# Side-chain swaps in a nanobody against a GGDEF domain-containing protein

Target, a GGDEF domain-containing protein from an Actinomycetota bacterium: MATQEELSTDEARIAELKGQIDELRLENGTLRLQLDVLSSTDIVTGLPNTNGILQTLDSVVARHNRAGEAFGVMLVRVPAIATIGEHHGRAGVNDALRHAGALIAAGLRRLDMVGRLDDSAFLAVLPMLDEAGCDTVVTRLSKLLASVPMTFERDRLEMKPQITIALSAPGVDLGSQIIVGRVLEKSDEPGDDGVQIFKLSA

Starting nanobody (VHH): QVQLVESGGGLVQPGGRLRLSCAASGFTSNIIINQWYRQSPGTERELVAAIMVEVGRADYGDSVKGRFTISRDNAKTTVYLEMNSLKPEDTATYYCSAYVRSRRYWGRGTQVTVSS

The two are predicted to dock like this:
Amino acid sequence: MATQEELSTDEARIAELKGQIDELRLENGTLRLQLDVLSSTDIVTGLPNTNGILQTLDSVVARHNRAGEAFGVMLVRVPAIATIGEHHGRAGVNDALRHAGALIAAGLRRLDMVGRLDDSAFLAVLPMLDEAGCDTVVTRLSKLLASVPMTFERDRLEMKPQITIALSAPGVDLGSQIIVGRVLEKSDEPGDDGVQIFKLSA
Amino acid sequence: QVQLVESGGGLVQPGGRLRLSCAASGFTSNIIINQWYRQSPGTERELVAAIMVEVGRADYGDSVKGRFTISRDNAKTTVYLEMNSLKPEDTATYYCSAYVRSRRYWGRGTQVTVSS
């Protein structure tokens, strides 16, 4: 059992260590923010991170608002990644993100850009996209993800995507964050076949 | 567990101001985007403001641009909607939302009524 002096010394030590932890947490948070601002690449997948894909979206939105160039914004959700996370933890999630991300990127055109949004979702910016192009990319991504299922620690999972595409519309000038918000809202109800395509409106 | 609680609604005259707050608790992962929606009876829910948390960038719907400001206090995990120059057509239930790990969470809403 600790004496009164030992308890008082321990309390002072605990207070000092707590102060050091708080200081390190603040420094860690600052360094992470600095890294995110200077980096546009997701370290898990090698794809653009959220900041990187938003920069691409800004450019496409600016061209649309200035010159009327059509574009699409595509959210790809892969619910199987959440299932893998429940059974296999972070390592499973990271492997699934790398797998799905690589296949999505391989299914897009050279002008397209896809970035990681979170643990089970990707956001893509698709310049010069119309309705026919939507059908093409949905078919290609669905096929590609189905034909290369993931295996993790003997579990074999099909990476069936839920795809939501927002198409630009002439005369509809929206900010990037509003566009992302609307794509996310539509994706809350993914439709019968997991695919939704809609036009942006004011 | 995970909870979003709006506050700050009420009755205000046209031209008035209100500040809505949305306190978030129980979140263990980073929020991607915070949003404010509104809905009047018989209408569809309207997205009025959004802020991308990591980059701190905000946008607004045309109906509120220039009058409303969304902001976030990262230390308190609280999102605000500053509403100025309120109009009767701003009358609605206002909901905050958070998008985390491909899931959307909603608050219960706070009523804003703009009337003489």

The site on the target comprised two helical stretches, Thr50 to Asp58 and Ser176 to Asp188, together with strand residues Arg77, Leu117 and Asp118 and adjoining loops. The nanobody met it with all three binding loops (CDRs) and part of its framework. Numbering runs sequentially along each chain and follows no antibody scheme.

All structures and effects on binding came from computational prediction, and none was measured. Each round made one swap in the template, the best design up to that point.

## CDR3 and the neighbouring loops

Round 1 tested R101K in CDR3, and its predicted consequence for complex formation was negligible. Arg101 had formed a salt bridge with the target's Asp119 while lying near the like-charged Arg90. Lysine did neither and only grazed Asp118, and the binder's Ser102 lost a hydrogen bond to that residue. Lost attraction and relieved repulsion may have cancelled, and the template was unchanged.

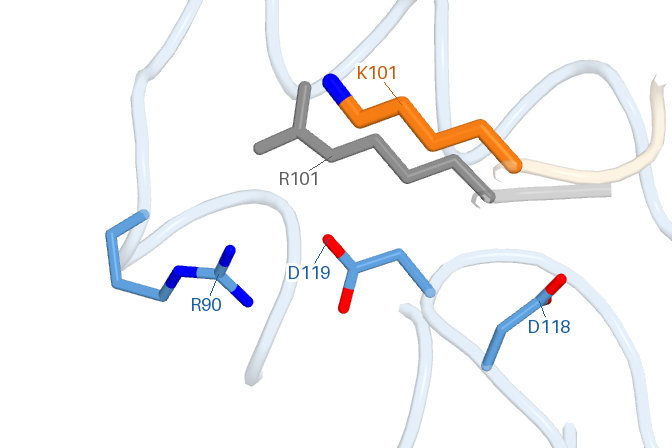
R101K beside target Arg90, Asp118 and Asp119, with the old side chain in gray, the new one in orange and target residues in blue. Dashes in these pictures mark polar contacts in a single prediction; a bond that most other predictions lack is treated as absent in the text.

With I33V in CDR1, round 2, the modelled grip on the target loosened sharply. Ile33 had only brushed the target's Gln177, Gly181 and Leu184, yet the valine variant could not be placed reliably. Removing a methyl group may have left too much empty space against this helix.

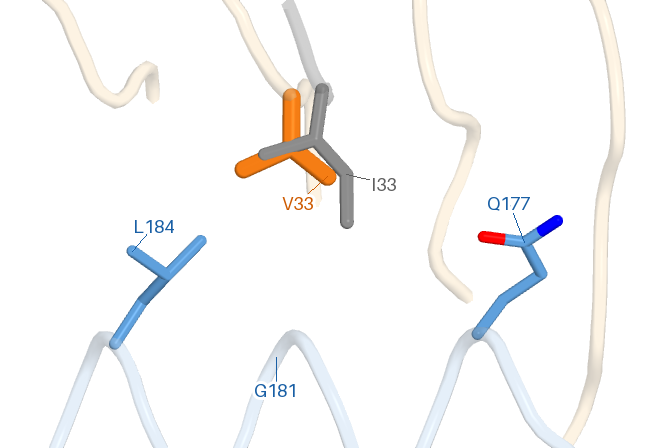
I33V with target Gln177, Gly181 and Leu184.

In round 3, R104T in CDR3 left predicted binding on par with the template. Arg104 had lain against the target's Asp188, formed a salt bridge with it and hydrogen-bonded to the Leu184 backbone. Threonine offered a hydrogen bond to Asp188 instead, while new bonds linked binder Tyr37 to target Glu185 and the binder's Ser102 backbone to target Arg77. The salt bridge appeared replaceable, but the swap was not kept.

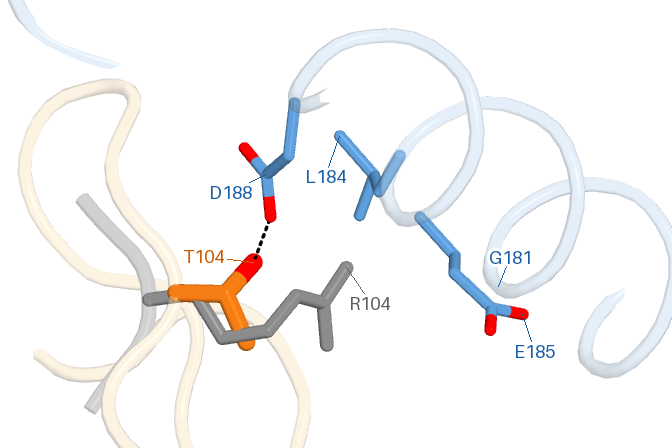
R104T with target Leu184, Glu185 and Asp188.

For E54H in CDR2, round 4, the computed result was a large loss in complex formation. The binder's Glu54 had made only marginal contact with the target's Thr50, and histidine yielded no dependable model of the complex. So faint a contact did not explain the result.

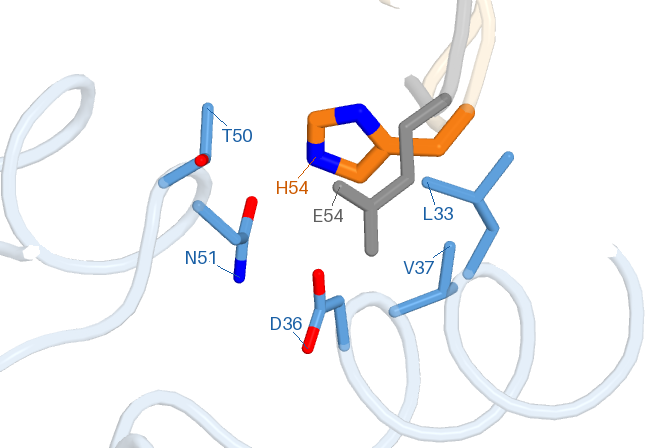
E54H with target Asp36, Val37, Thr50 and Asn51.

Round 5 introduced Y99W in CDR3, and the predicted hold weakened greatly. Tyr99 had hydrogen-bonded to the target's Arg77 and rested against both Arg77 and Leu184. With tryptophan, no convincing binding arrangement emerged. Its larger ring system lacks a hydroxyl and probably could not reproduce that polar contact in the same space.

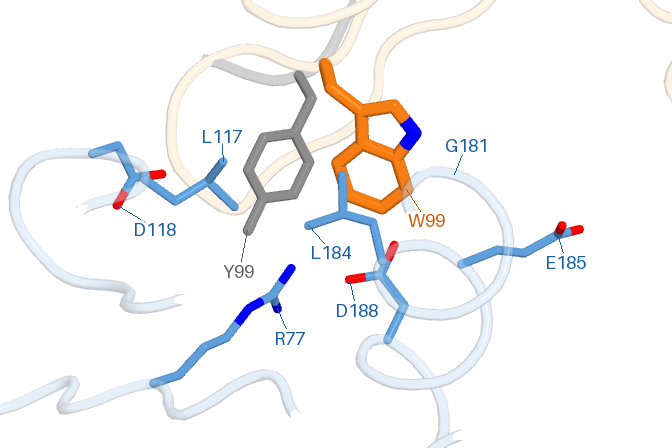
Y99W with target Arg77, Asp118 and Leu184.

V55L in CDR2, round 6, was expected to bind about as well as the template. Leucine preserved valine's contact with the target's Asn51 and also reached its Val37, as did the binder's neighbouring Glu54. The extra contact brought no evident benefit, and valine stayed.

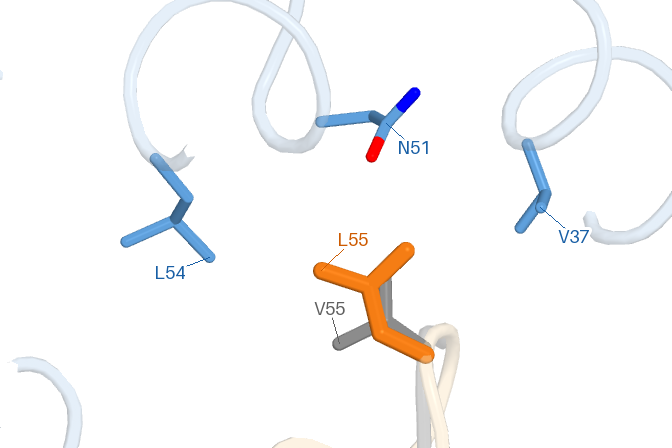
V55L with target Val37, Asn51 and Leu54.

Round 7 tested R101N, for which the prediction was a gain in complex formation. Asparagine gave up the salt bridge to the target's Asp119 and the proximity to Arg90, sitting lightly beside Asp118 and Asp119. The binder's Met52 also gained contact with target Val180. Since lysine had not helped, a short, neutral, polar side chain seemed to suit this patch of mixed charge better than a long positive one. This variant became the template.

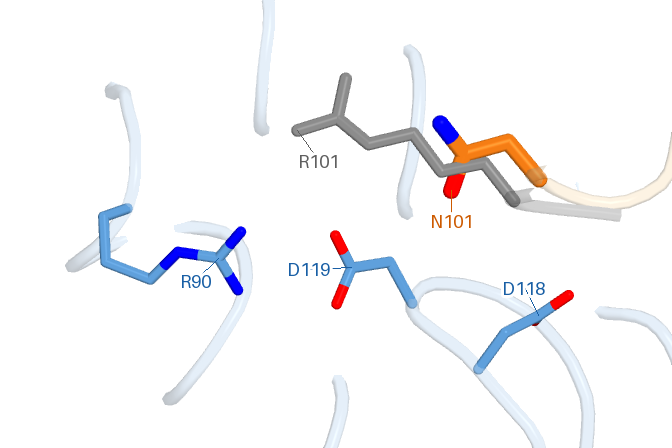
R101N with target Arg90, Asp118 and Asp119.

In round 8, N101V slackened the modelled grip severely. Asn101 had been only just within reach of the target's Asp118 and Asp119, but valine left the complex without a trustworthy structure. Being small and neutral was evidently not enough. A branched, nonpolar side chain may have been ill-suited to the two carboxylates or to the shape of the loop.

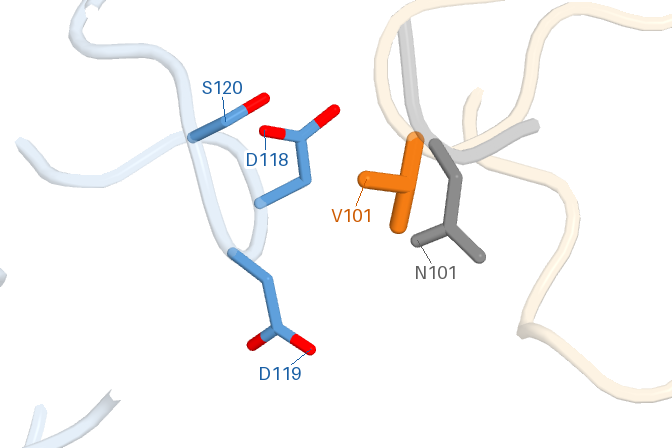
N101V with target Asp118, Asp119 and Ser120.

## Contacts with the target's strands

Round 9 placed I32N in CDR1, making the binder far inferior to the template in predicted binding. Ile32 had rested on the target's Leu117 and Asp118, whereas the asparagine variant found no reliable position. A polar amide was presumably a poor substitute for a hydrocarbon against leucine.

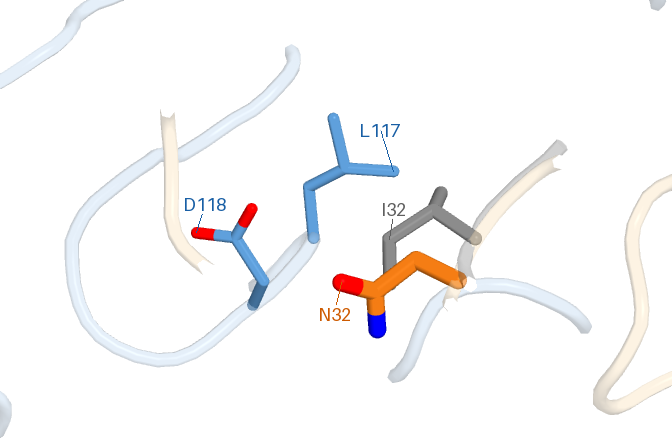
I32N with target Leu117 and Asp118.

The computed effect of Y99F, round 10, was a heavy loss in complex formation. In this template, Tyr99 hydrogen-bonded to the target's Arg77 and lay against Leu184. Phenylalanine differs only by the missing hydroxyl, yet it gave no credible complex. Together with the tryptophan result, this suggested that the position needed the hydroxyl as well as a ring.

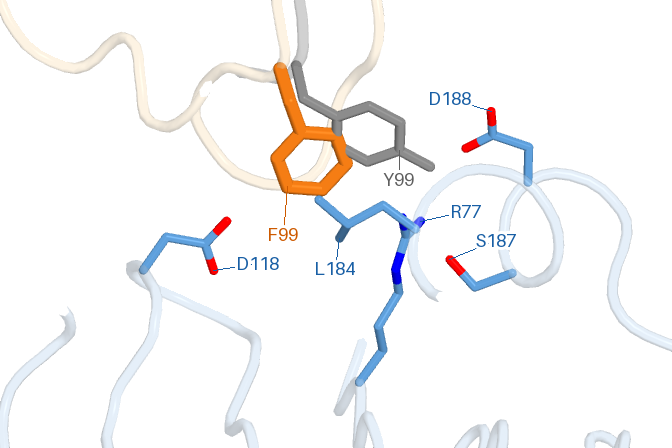
Y99F with target Arg77, Asp118 and Leu184.

With I32H in round 11, the predicted grip loosened markedly. The bound arrangement became uncertain once histidine replaced the isoleucine lying against the target's Leu117 and Asp118. Two polar replacements of different shapes had now fared alike, consistent with a preference for an aliphatic side chain.

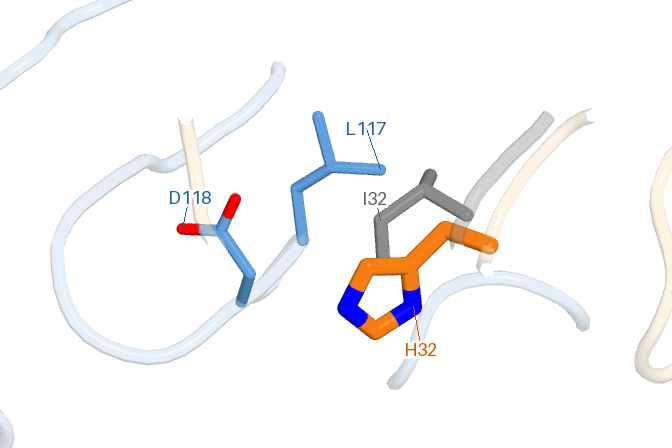
I32H with target Leu117 and Asp118.

## CDR2 between the helices

In round 12, R57K put the binder level with the template in modelled binding. Lysine retained arginine's salt bridge to the target's Asp58 but lost its packing against Gln177. Elsewhere, the binder's Asn101 gained a hydrogen bond to the backbone of target Asp119. Either positive side chain appeared to serve, and arginine was retained.

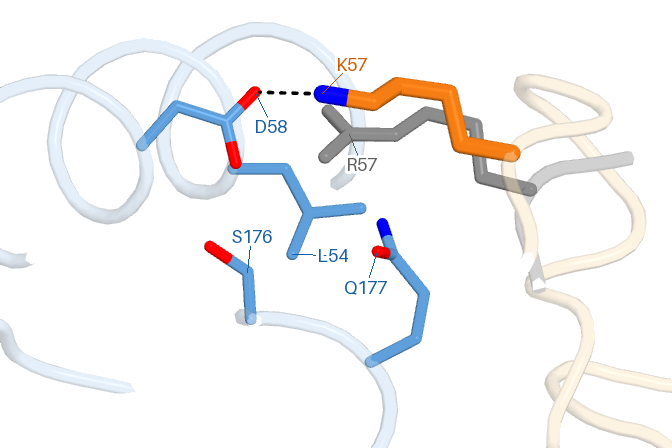
R57K with target Leu54, Asp58 and Gln177.

M52N, round 13, made little predicted difference to complex formation. Met52 had lain against the target's Leu54, Gln177 and Val180, while asparagine only skimmed the first two. Binder Ile32 lost contact with target Leu117, and binder Asp59 with target Ile178. In exchange, binder Arg57 settled against target Asp58, and Asn101 again bonded to the target's Asp119 backbone. These shifts may have offset one another, and the swap was not adopted.

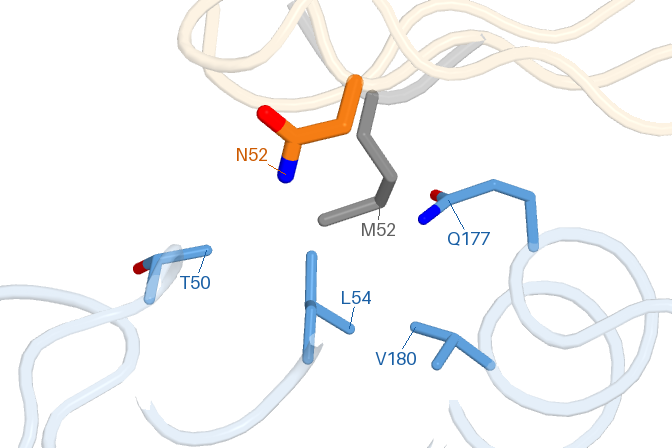
M52N with target Leu54, Gln177 and Val180.

## Along the helix from Ser176 to Asp188

Round 14 tested R104L, and the modelled grip tightened greatly. Leucine surrendered the salt bridge to the target's Asp188 and lay against both Glu185 and Asp188. The binder's Tyr99 gained packing on target Leu117 and a hydrogen bond to Asp118, although Met52 lost its contact with target Val180. Acidic side chains have hydrocarbon stems, and leucine may have fitted these better than arginine or the smaller threonine while letting Tyr99 settle. The swap joined R101N in the template.

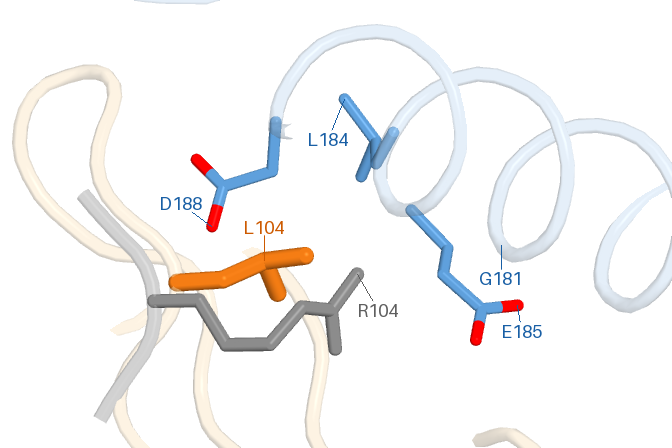
R104L with target Leu184, Glu185 and Asp188.

I33R, round 15, was predicted to bind far less well than the template. Isoleucine had lightly touched the target's Gln177, Val180, Gly181 and Leu184. Arginine pressed against Gln177 and Val180 and hydrogen-bonded to both the side chain and backbone of Gln177. Some contacts were added elsewhere, but the binder's Ala50 and Arg57 lost their packing on Gln177, and its Asp59 lost target Ile178. The new bonds probably could not repay the cost of placing a charge in largely nonpolar surroundings and disturbing CDR2.

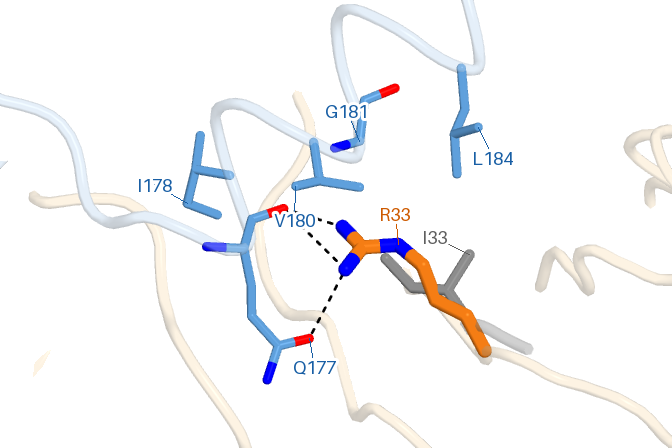
I33R with target Gln177, Val180 and Leu184.

In round 16, L104P brought a large computed loss in complex formation. Proline kept contact with the target's Asp188 but not Glu185. Tyr99 lost its packing on target Leu117 and its bond to Asp118, though the binder's Ile32 picked up contact with Asp118. The short, rigid ring may have both covered less of the helix and distorted CDR3, again suggesting that position 104 influenced how Tyr99 sat.

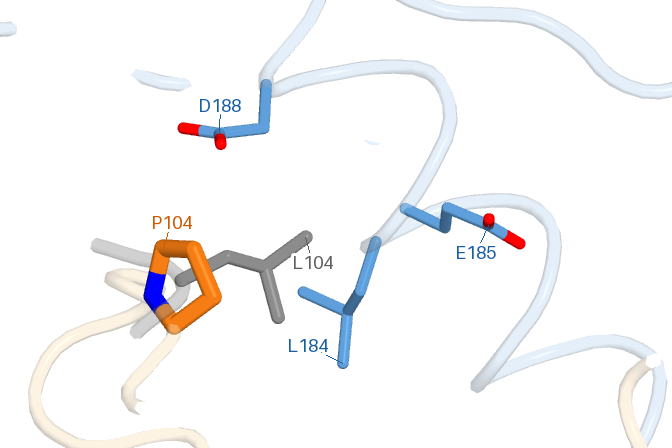
L104P with target Leu184, Glu185 and Asp188.

With I33F in round 17, the predicted hold strengthened substantially. Where isoleucine had made only glancing contacts, phenylalanine packed against the target's Thr50, Leu54, Leu117, Val180 and Leu184, spanning both helices and a strand. In CDR2, Met52 shifted from target Gln177 toward Thr50 and Asn51, and Arg57 reached target Leu54, while Val55 and Asp59 lost packing on target Asn51 and Ile178, respectively. The ring appeared to fill a hydrophobic pocket that was too large for valine and too nonpolar for arginine. This variant became the template.

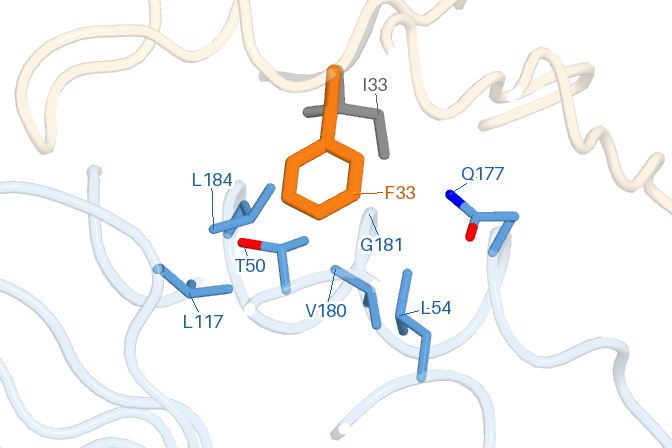
I33F with target Thr50, Leu54, Leu117, Val180 and Leu184.

V55E, round 18, left expected binding comparable to that of the template. Val55 had by then only grazed the target's Asn51, and glutamate lay against its Val37 instead. The binder's Arg57 traded a hydrogen bond to target Gln177 for one to Asn51, and the Met52 backbone bonded to Gln177. As with leucine, the position appeared tolerant, and the swap was not kept.

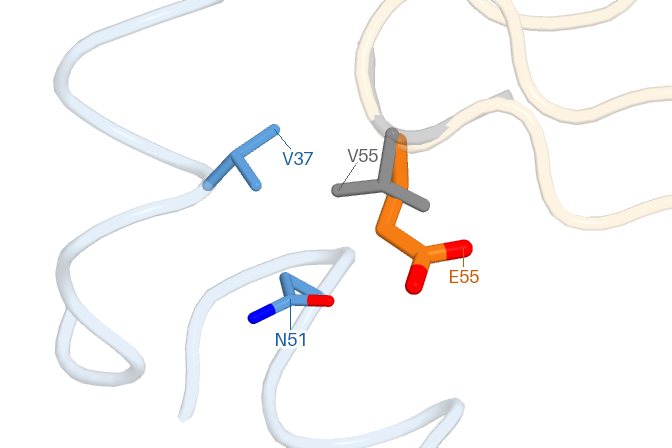
V55E with target Val37 and Asn51, with the old binder laid onto the new pose.

## The resulting interface

The best design carried I33F, R101N and R104L. It was predicted to bind far better than the starting nanobody, and its interface was modelled with confidence.

Final nanobody: QVQLVESGGGLVQPGGRLRLSCAASGFTSNIIFNQWYRQSPGTERELVAAIMVEVGRADYGDSVKGRFTISRDNAKTTVYLEMNSLKPEDTATYYCSAYVNSRLYWGRGTQVTVSS

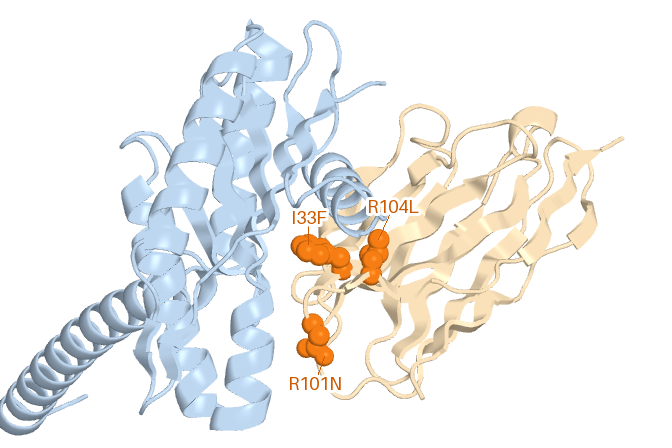
The whole final complex, with the target in pale blue, the binder in pale orange and the side chains that differ from the start as orange spheres.

The predictions favored a large nonpolar ring at binder position 33, filling the pocket between the target's Thr50, Leu54, Leu117, Val180 and Leu184. In CDR3 they favored tyrosine at 99, packed on target Leu184 and hydrogen-bonded to Asp118, a small neutral polar residue at 101, and leucine at 104 along target Leu184, Glu185 and Asp188. Isoleucine at 32 and glutamate at 54 were preferred to the replacements tried, although neither was a prominent contact in the final model.

Around this core, either arginine or lysine at binder position 57 paired with the target's Asp58, while positions 52 and 55 tolerated the changes tested. Other contacts were never varied. Binder Ser102 bonded to target Arg77, Asp118 and Ser120, and binder Asp59 to the backbone of target Ser176 and Gln177. Framework Tyr37, Arg45 and Leu47 met the target helix at Ile178, Gly181 and Glu185.

The predictions disfavored shrinking or charging position 33, removing the hydroxyl at 99, and placing polar residues at 32, histidine at 54, valine at 101 or proline at 104. Despite the acidic residues facing CDR3, they favored close nonpolar packing and a well-placed tyrosine hydroxyl over salt bridges from positions 101 and 104.